The target is a bacterial DsrE family protein.

Target sequence: MAKILIWLASGEKEKLNPGILYGTNAKKYGWVDDVKFVVFGEAEKLMLEDEELFSKIQDNVETVYCKFVAEEMNITKDLESKGAKVIYVGEYISNLLKEGYQVLTF

Starting minibinder: SNSSSVSKEVRNLFAEIAGTFGFSKEVLNAIRNADFKSIQEAYEVVKKLLREKGISNEKAKQIVKLFWATFGEKYGVSKDVIQSFLDWLDHH

Folding the sequences together gives this model.
């Protein structure tokens, strides 16, 4: 019984793509019991700048963005205006770990 | 000025971890500017902050690994420092 949290942190689209592809397909086809995305660091800026990539994760998998990083980069308002959920992810991640989620990083 | 035995890079990484849990800017700045007398003193501060959020040492190790993978080398924190922290968490 697998539940996965996919941690998307790279600022490089090519490094994120395998994680996004696996996560969206695993959710869509029920390969695992649950999939969630956390967008963190340089990946937050990339999602702001790449509408296609943003829509791919946002429309298919429960996705959150780290508020701490977004505020340091001054992009919180821009992300929220696109419909992104921007939260402090420390407790969010910790709760998922307590629930048995396994983490994959990209 | 800071005469800390703990490098600026390590203090910055630890402050970043606290920031992702929503600790105040005053707490983050206290970590960034702290005059730690040993690296173990810095470990104790981070452990205490995570414990305030209900994070066991086992989960703290996972979080530290995750944040180092994202921030550590970018901000100049060596893998050895992080491994020492992980080992320290196993015993404290």
């Amino acid at each position: 019984m697998a539940k996965i949290l996919i941690w998307l942190a790279s600022g490089e689209k090519e490094k994120l793509n395998p994680g996004i592809l696996y996560g969206t397909n695993a959710k869509k086809y029920g390969w695992v019991d649950d999939v969630k995305f956390v967008v963190f660091g340089e990946a937050e800026k990339l999602m702001l700048e790449d509408e296609e990539l943003f829509s791919k994760i946002q429309d298919n998998v429960e996705t959150v963005y780290c508020k701490f990083v977004a505020e340091e980069m001054n992009i919180t308002k821009d992300l929220e205006s696109k419909g992104a959920k921007v939260i402090y992810v420390g407790e969010y991640i910790s709760n998922l770990l307590k629930e048995g989620y396994q983490v994959l990083t990209f | 000025s800071n005469s800390s035995s703990v490098s600026k890079e390590v203090r910055n990484l630890f402050a970043e971890i606290a920031g992702t849990f929503g600790f105040s800017k005053e707490v983050l700045n206290a970590i960034r500017n702290a005059d730690f007398k040993s690296i173990q003193e810095a470990y104790e501060v981070v452990k205490k902050l995570l414990r305030e959020k209900g994070i066991s040492n086992e989960k703290a190790k996972q979080i530290v690994k995750l944040f180092w993978a994202t921030f550590g080398e970018k901000y100049g924190v060596s893998k050895d420092v992080i491994q020492s922290f992980l080992d320290w968490l196993d015993h404290h």

All structures and binding outcomes here come from computed models of the complex, not from measurements.

## K53→M

The K53→M mutant's predicted grip on the target is far looser than that of the starting design, the first incumbent. Binder K53, in helix 3, only grazes target E91, yet with methionine the binder has no reliable placement. So slight a contact does not explain the loss.

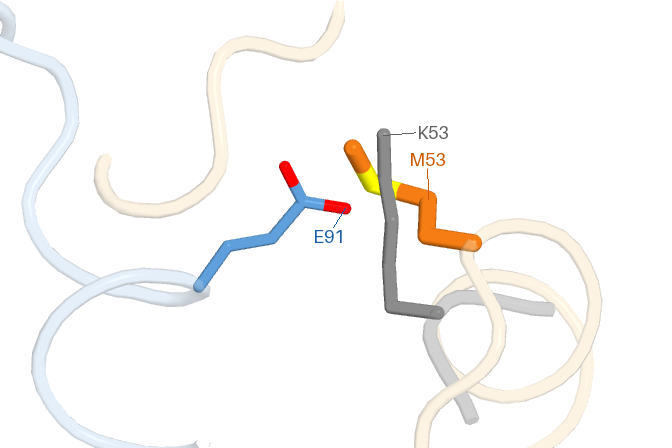
K53→M laid onto the incumbent's pose near target E91, with the old side chain gray, the new one orange and target residues blue. These views use one predicted model apiece and draw its polar contacts as dashes; the text counts only contacts that most of the models share.

## I55→R

The I55→R mutant's affinity is estimated to be far below the incumbent's. Binder I55 sits in a loop, just brushing target S94. Arginine leaves the binding mode uncertain, perhaps because a long, charged side chain fits poorly here.

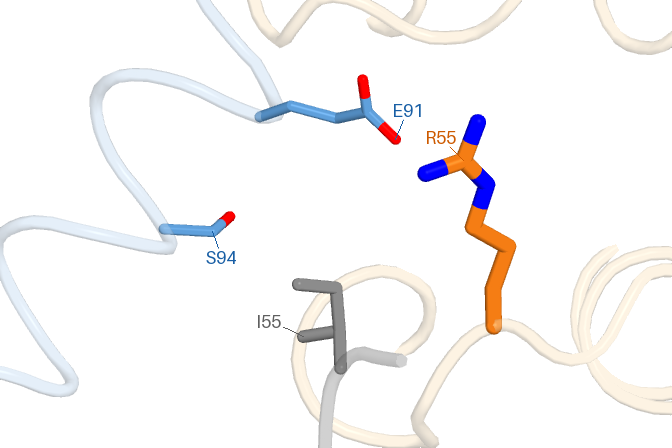
I55→R laid onto the incumbent's pose, with target E91 and S94.

## E16→Y

In predicted binding, E16→Y puts the binder about on par with the incumbent. Binder E16, in helix 1, rests against target F68, near the like charge of target E72. Tyrosine removes that pairing and reaches target F40 as well as F68, but these apparent gains bring no clear benefit, and E16 stays.

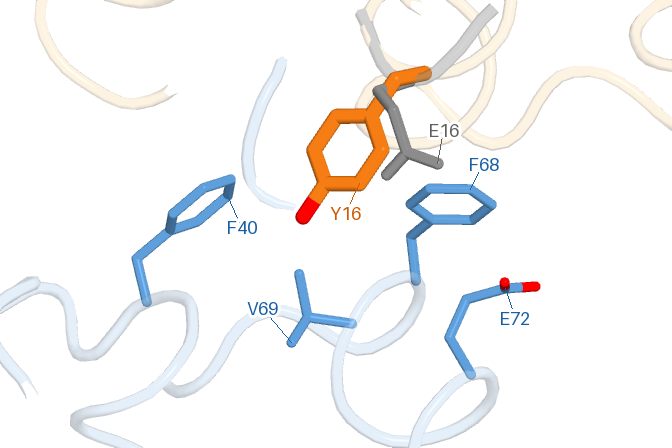
E16→Y with target F40, F68, V69 and E72.

## K53→A

Modelled affinity seems far lower with K53→A than in the incumbent. Alanine removes most of the side chain that approached target E91, and no dependable complex emerges. Since methionine fares similarly, lysine's polar tip may matter more than its length.

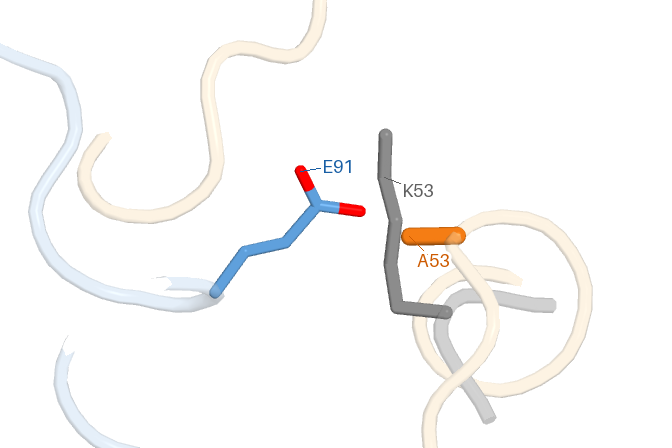
K53→A laid onto the incumbent's pose, with target E91.

## K53→Y

The K53→Y mutant is predicted to hold the target about as tightly as the incumbent. Tyrosine lies against target E91, and its backbone hydrogen-bonds to target K98. A large side chain with a polar end can apparently stand in for lysine here, but the edit is not kept.

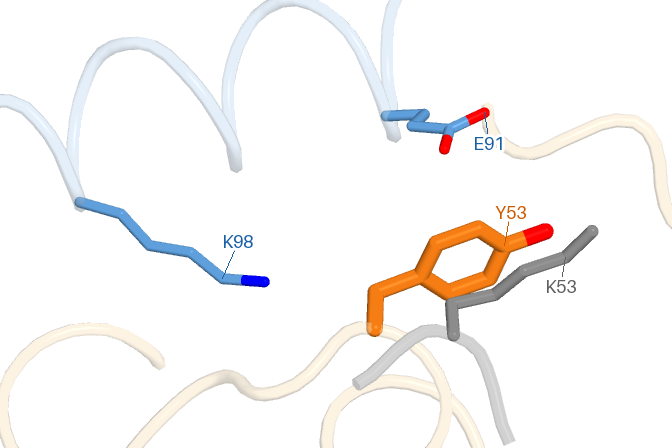
K53→Y with target E91 and K98.

## G19→I

Estimated affinity for the G19→I mutant is much lower than the incumbent's. Binder G19, in helix 1, lightly touches target F68 and Y88. With isoleucine the binder cannot be placed reliably, suggesting that there is little room for a side chain.

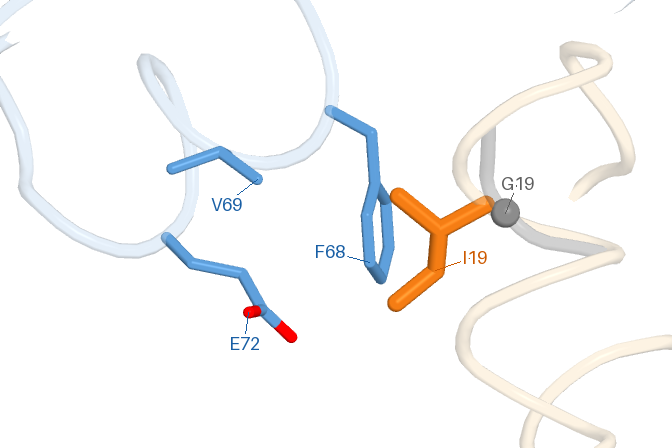
G19→I laid onto the incumbent's pose, with target F68, V69 and E72.

## T20→S

For binding the target, T20→S is expected to leave the binder roughly level with the incumbent. Serine gives up threonine's packing against target F40 and C66 but retains the backbone-to-backbone hydrogen bonds with target V89 and G90. The backbone may therefore be what matters most at this helix 1 position. T20 stays.

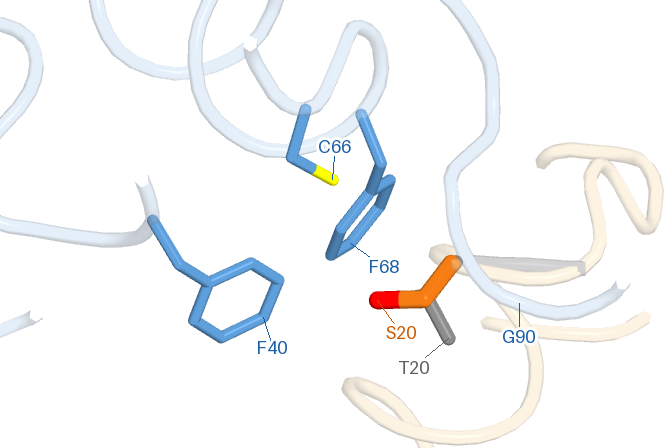
T20→S with target F40, C66, F68 and G90.

## T70→D

The T70→D mutant appears to have far lower computed affinity than the incumbent. Binder T70, in helix 4, hydrogen-bonds to target W7 and leans on target F40. Aspartate yields no convincing complex, plausibly because burying its charge beside these rings is costly.

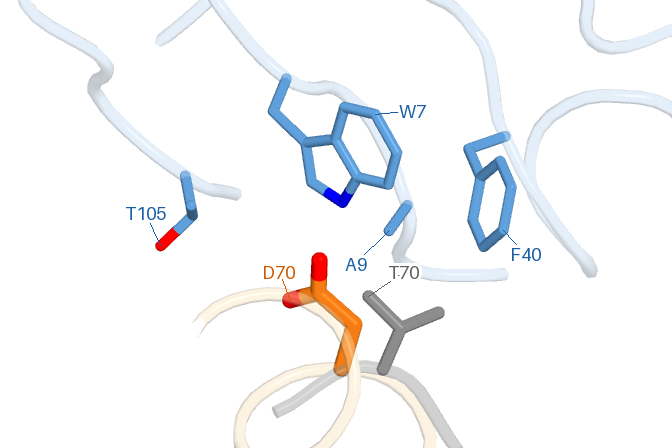
T70→D laid onto the incumbent's pose, with target W7, A9, F40 and T105.

## T70→L

With T70→L, the modelled grip is about as tight as before. Leucine trades the hydrogen bond to target W7 and the contact with F40 for packing against target W7, A9 and T105. Binder T20 shifts from target C66 to V89, binder F67 leaves target F40, and binder K74 loses its salt bridge to target E42. Gains and losses may cancel, and T70 stays.

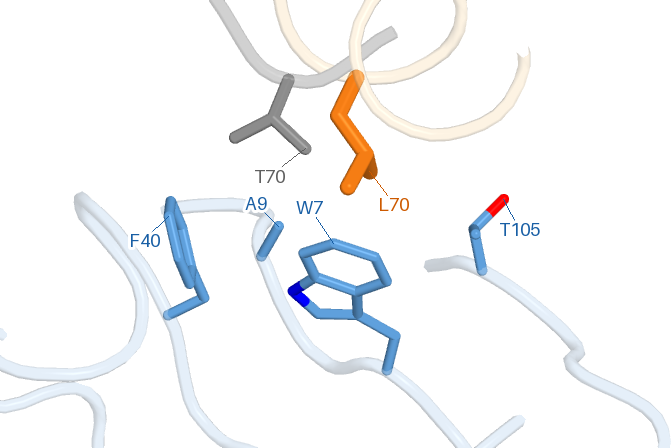
T70→L with target W7, A9, F40 and T105.

## F21→Q

The F21→Q mutant's affinity is estimated to fall far short of the incumbent's. Binder F21, in helix 1, lies over G90 and E91 in a target helix. Glutamine leaves the docking unresolved. Glycine exposes the backbone, which probably suits a flat ring better than a flexible polar chain.

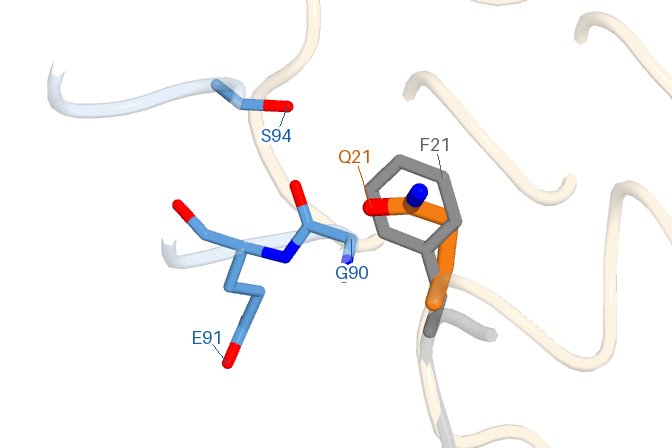
F21→Q laid onto the incumbent's pose, with target G90, E91 and S94.

## K59→I

In predicted binding, K59→I makes the binder far superior to the incumbent. Binder K59, in helix 4, contacts target L97, whereas isoleucine meets both S94 and L97. Binder I55 also settles against target S94, and binder I63 against target I93 and L97.

The salt bridges from binder R32 to target E72 and from binder K74 to target E42 disappear. A snug hydrophobic cluster on the target helix seems to outweigh them. This mutant becomes the incumbent, and K59→I is carried forward.

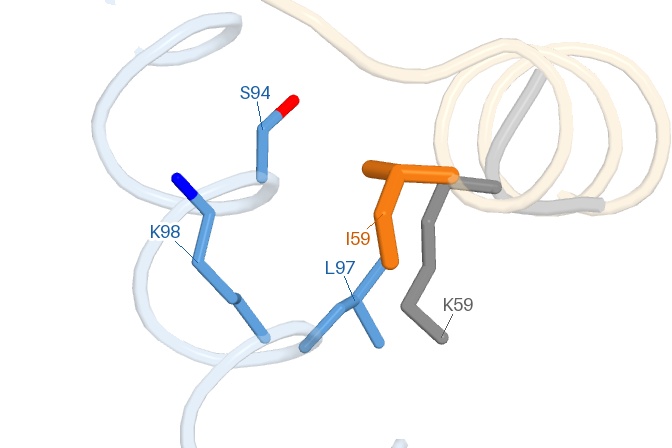
K59→I with target S94, L97 and K98.

## F21→L

Compared with the new incumbent, F21→L seems to have much lower modelled affinity. The ring covering target G90 and E91 is gone, and no trustworthy placement remains. As leucine and glutamine both do poorly, the site likely needs aromatic shape rather than hydrophobicity alone.

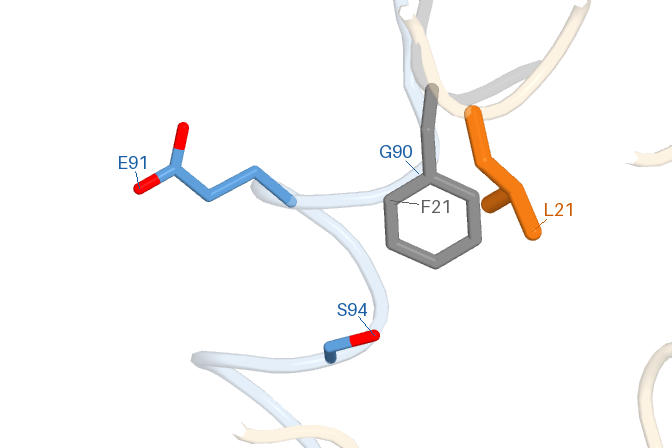
F21→L with target G90, E91 and S94.

## L66→E

The L66→E mutant's predicted grip is looser than the incumbent's. Binder L66, in helix 4, nestles against target W7 and V103. Glutamate keeps those contacts and hydrogen-bonds to target T105. The backbone of binder G54 gains a hydrogen bond to target K98, while binder F71 loses touch with target W7. The new bonds probably cannot repay the cost of a charge among nonpolar neighbours.

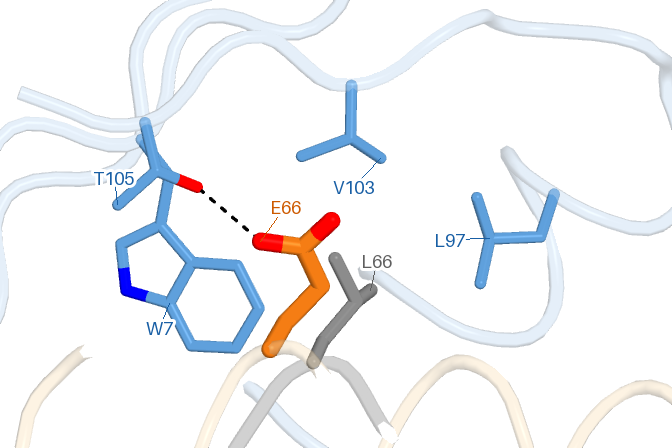
L66→E with target W7, L97, V103 and T105.

## F67→I

The F67→I mutant's affinity is estimated to be close to the incumbent's. In helix 4, isoleucine keeps phenylalanine's contact with target F40 but not with W7. Binder T70 may compensate by hydrogen-bonding to target W7 and touching F40, as may a hydrogen bond from the binder's G54 backbone to target K98. Binder T20, I55 and I63 lose some packing. F67 stays.

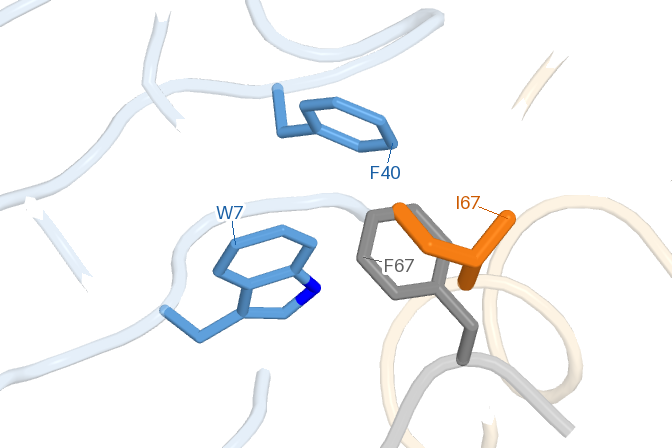
F67→I with target W7 and F40.

## G19→Y

As a binder, the G19→Y mutant is expected to be far inferior to the incumbent. Where glycine skimmed target F68 and Y88, tyrosine gives no well-defined complex. Like the isoleucine result, this suggests that helix 1 passes too close to the target here to accept bulk.

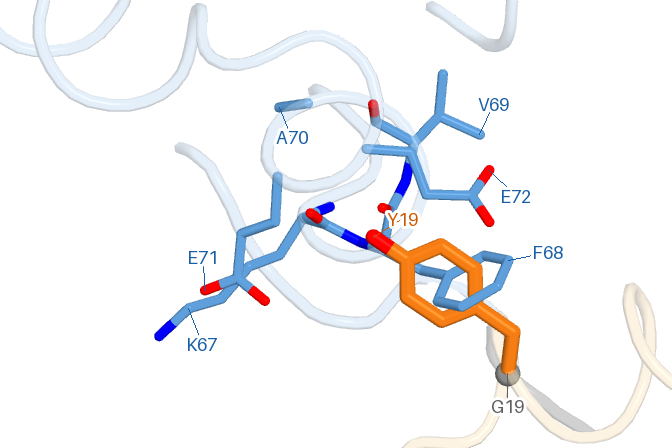
G19→Y laid onto the incumbent's pose, with target residues K67 through E72.

## K53→Y with I59 present

On the incumbent carrying I59, K53→Y appears to lower computed affinity. Tyrosine presses against target E91 and hydrogen-bonds to it, and binder K74 regains its salt bridge to target E42, but binder I55 comes away from target S94. The edit may disturb the cluster around binder I59, which would explain why it was neutral before that cluster formed.

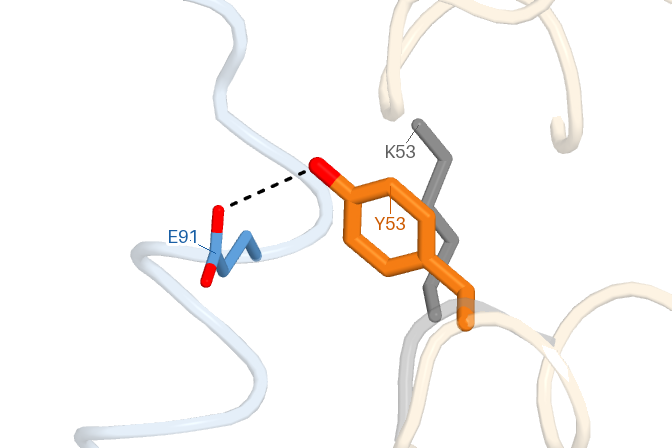
K53→Y with target E91.

## I59→Q

The I59→Q mutant's modelled hold is looser than the incumbent's. Glutamine hydrogen-bonds to the backbone of target S94 but gives up packing against S94 and L97. Binder I55, I63 and T20 also part from target S94, L97 and C66, respectively. With lysine and glutamine both behind isoleucine, nonpolar packing looks like this position's job.

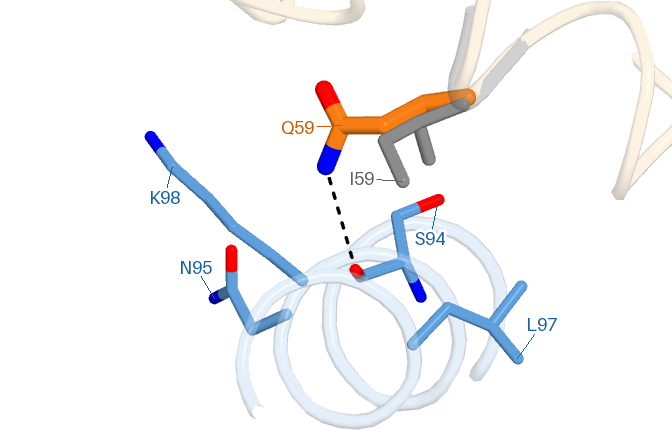
I59→Q with target S94, N95, L97 and K98.

## F71→E

The F71→E mutant's affinity is estimated to be higher than the incumbent's. Binder F71, in helix 4, contacts target W7, A9 and F40, while glutamate touches only F40. Binder T70 now rests against target W7 and binder K74 hydrogen-bonds to the backbone of target A9, although binder L66 leaves target V103. Removing the ring may let its neighbours seat better, but the contacts show no role for the charge. The edit is kept.

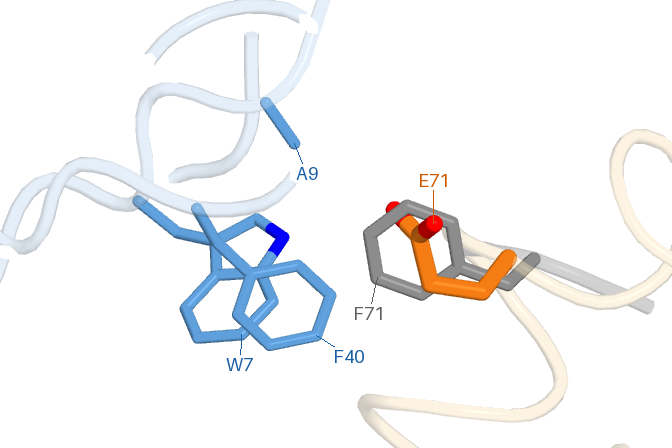
F71→E with target W7, A9 and F40.

## Overall best design

The best design combines K59→I and F71→E. It has a confidently modelled interface and is predicted to bind far better than the start.

Final sequence: SNSSSVSKEVRNLFAEIAGTFGFSKEVLNAIRNADFKSIQEAYEVVKKLLREKGISNEIAKQIVKLFWATEGEKYGVSKDVIQSFLDWLDHH

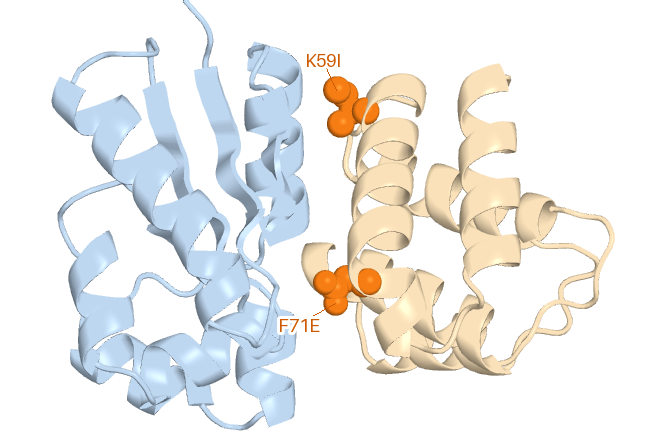
The final complex, with the target pale blue, the binder pale orange and the side chains from K59→I and F71→E as orange spheres.

## What this target wants

The predictions favor nonpolar packing against the target helix bearing I93, S94 and L97, supplied by binder I59 with I55 and I63. In binder helix 1, they favor glycine at 19, the F21 ring over target G90 and E91, and threonine or serine at 20, with backbone hydrogen bonds to target V89 and G90.

Around target W7 and F40, they favor uncharged binder residues: leucine at 66, phenylalanine or isoleucine at 67, and threonine or leucine at 70. Binder position 71 is the exception, where glutamate is preferred to phenylalanine.

On the binder, the models argue for keeping K53 and for avoiding bulk at 19, loss of the ring at 21, arginine at 55, polar residues at 59, and acidic residues at 66 or 70. Added hydrogen bonds or salt bridges do not by themselves signal tighter predicted binding.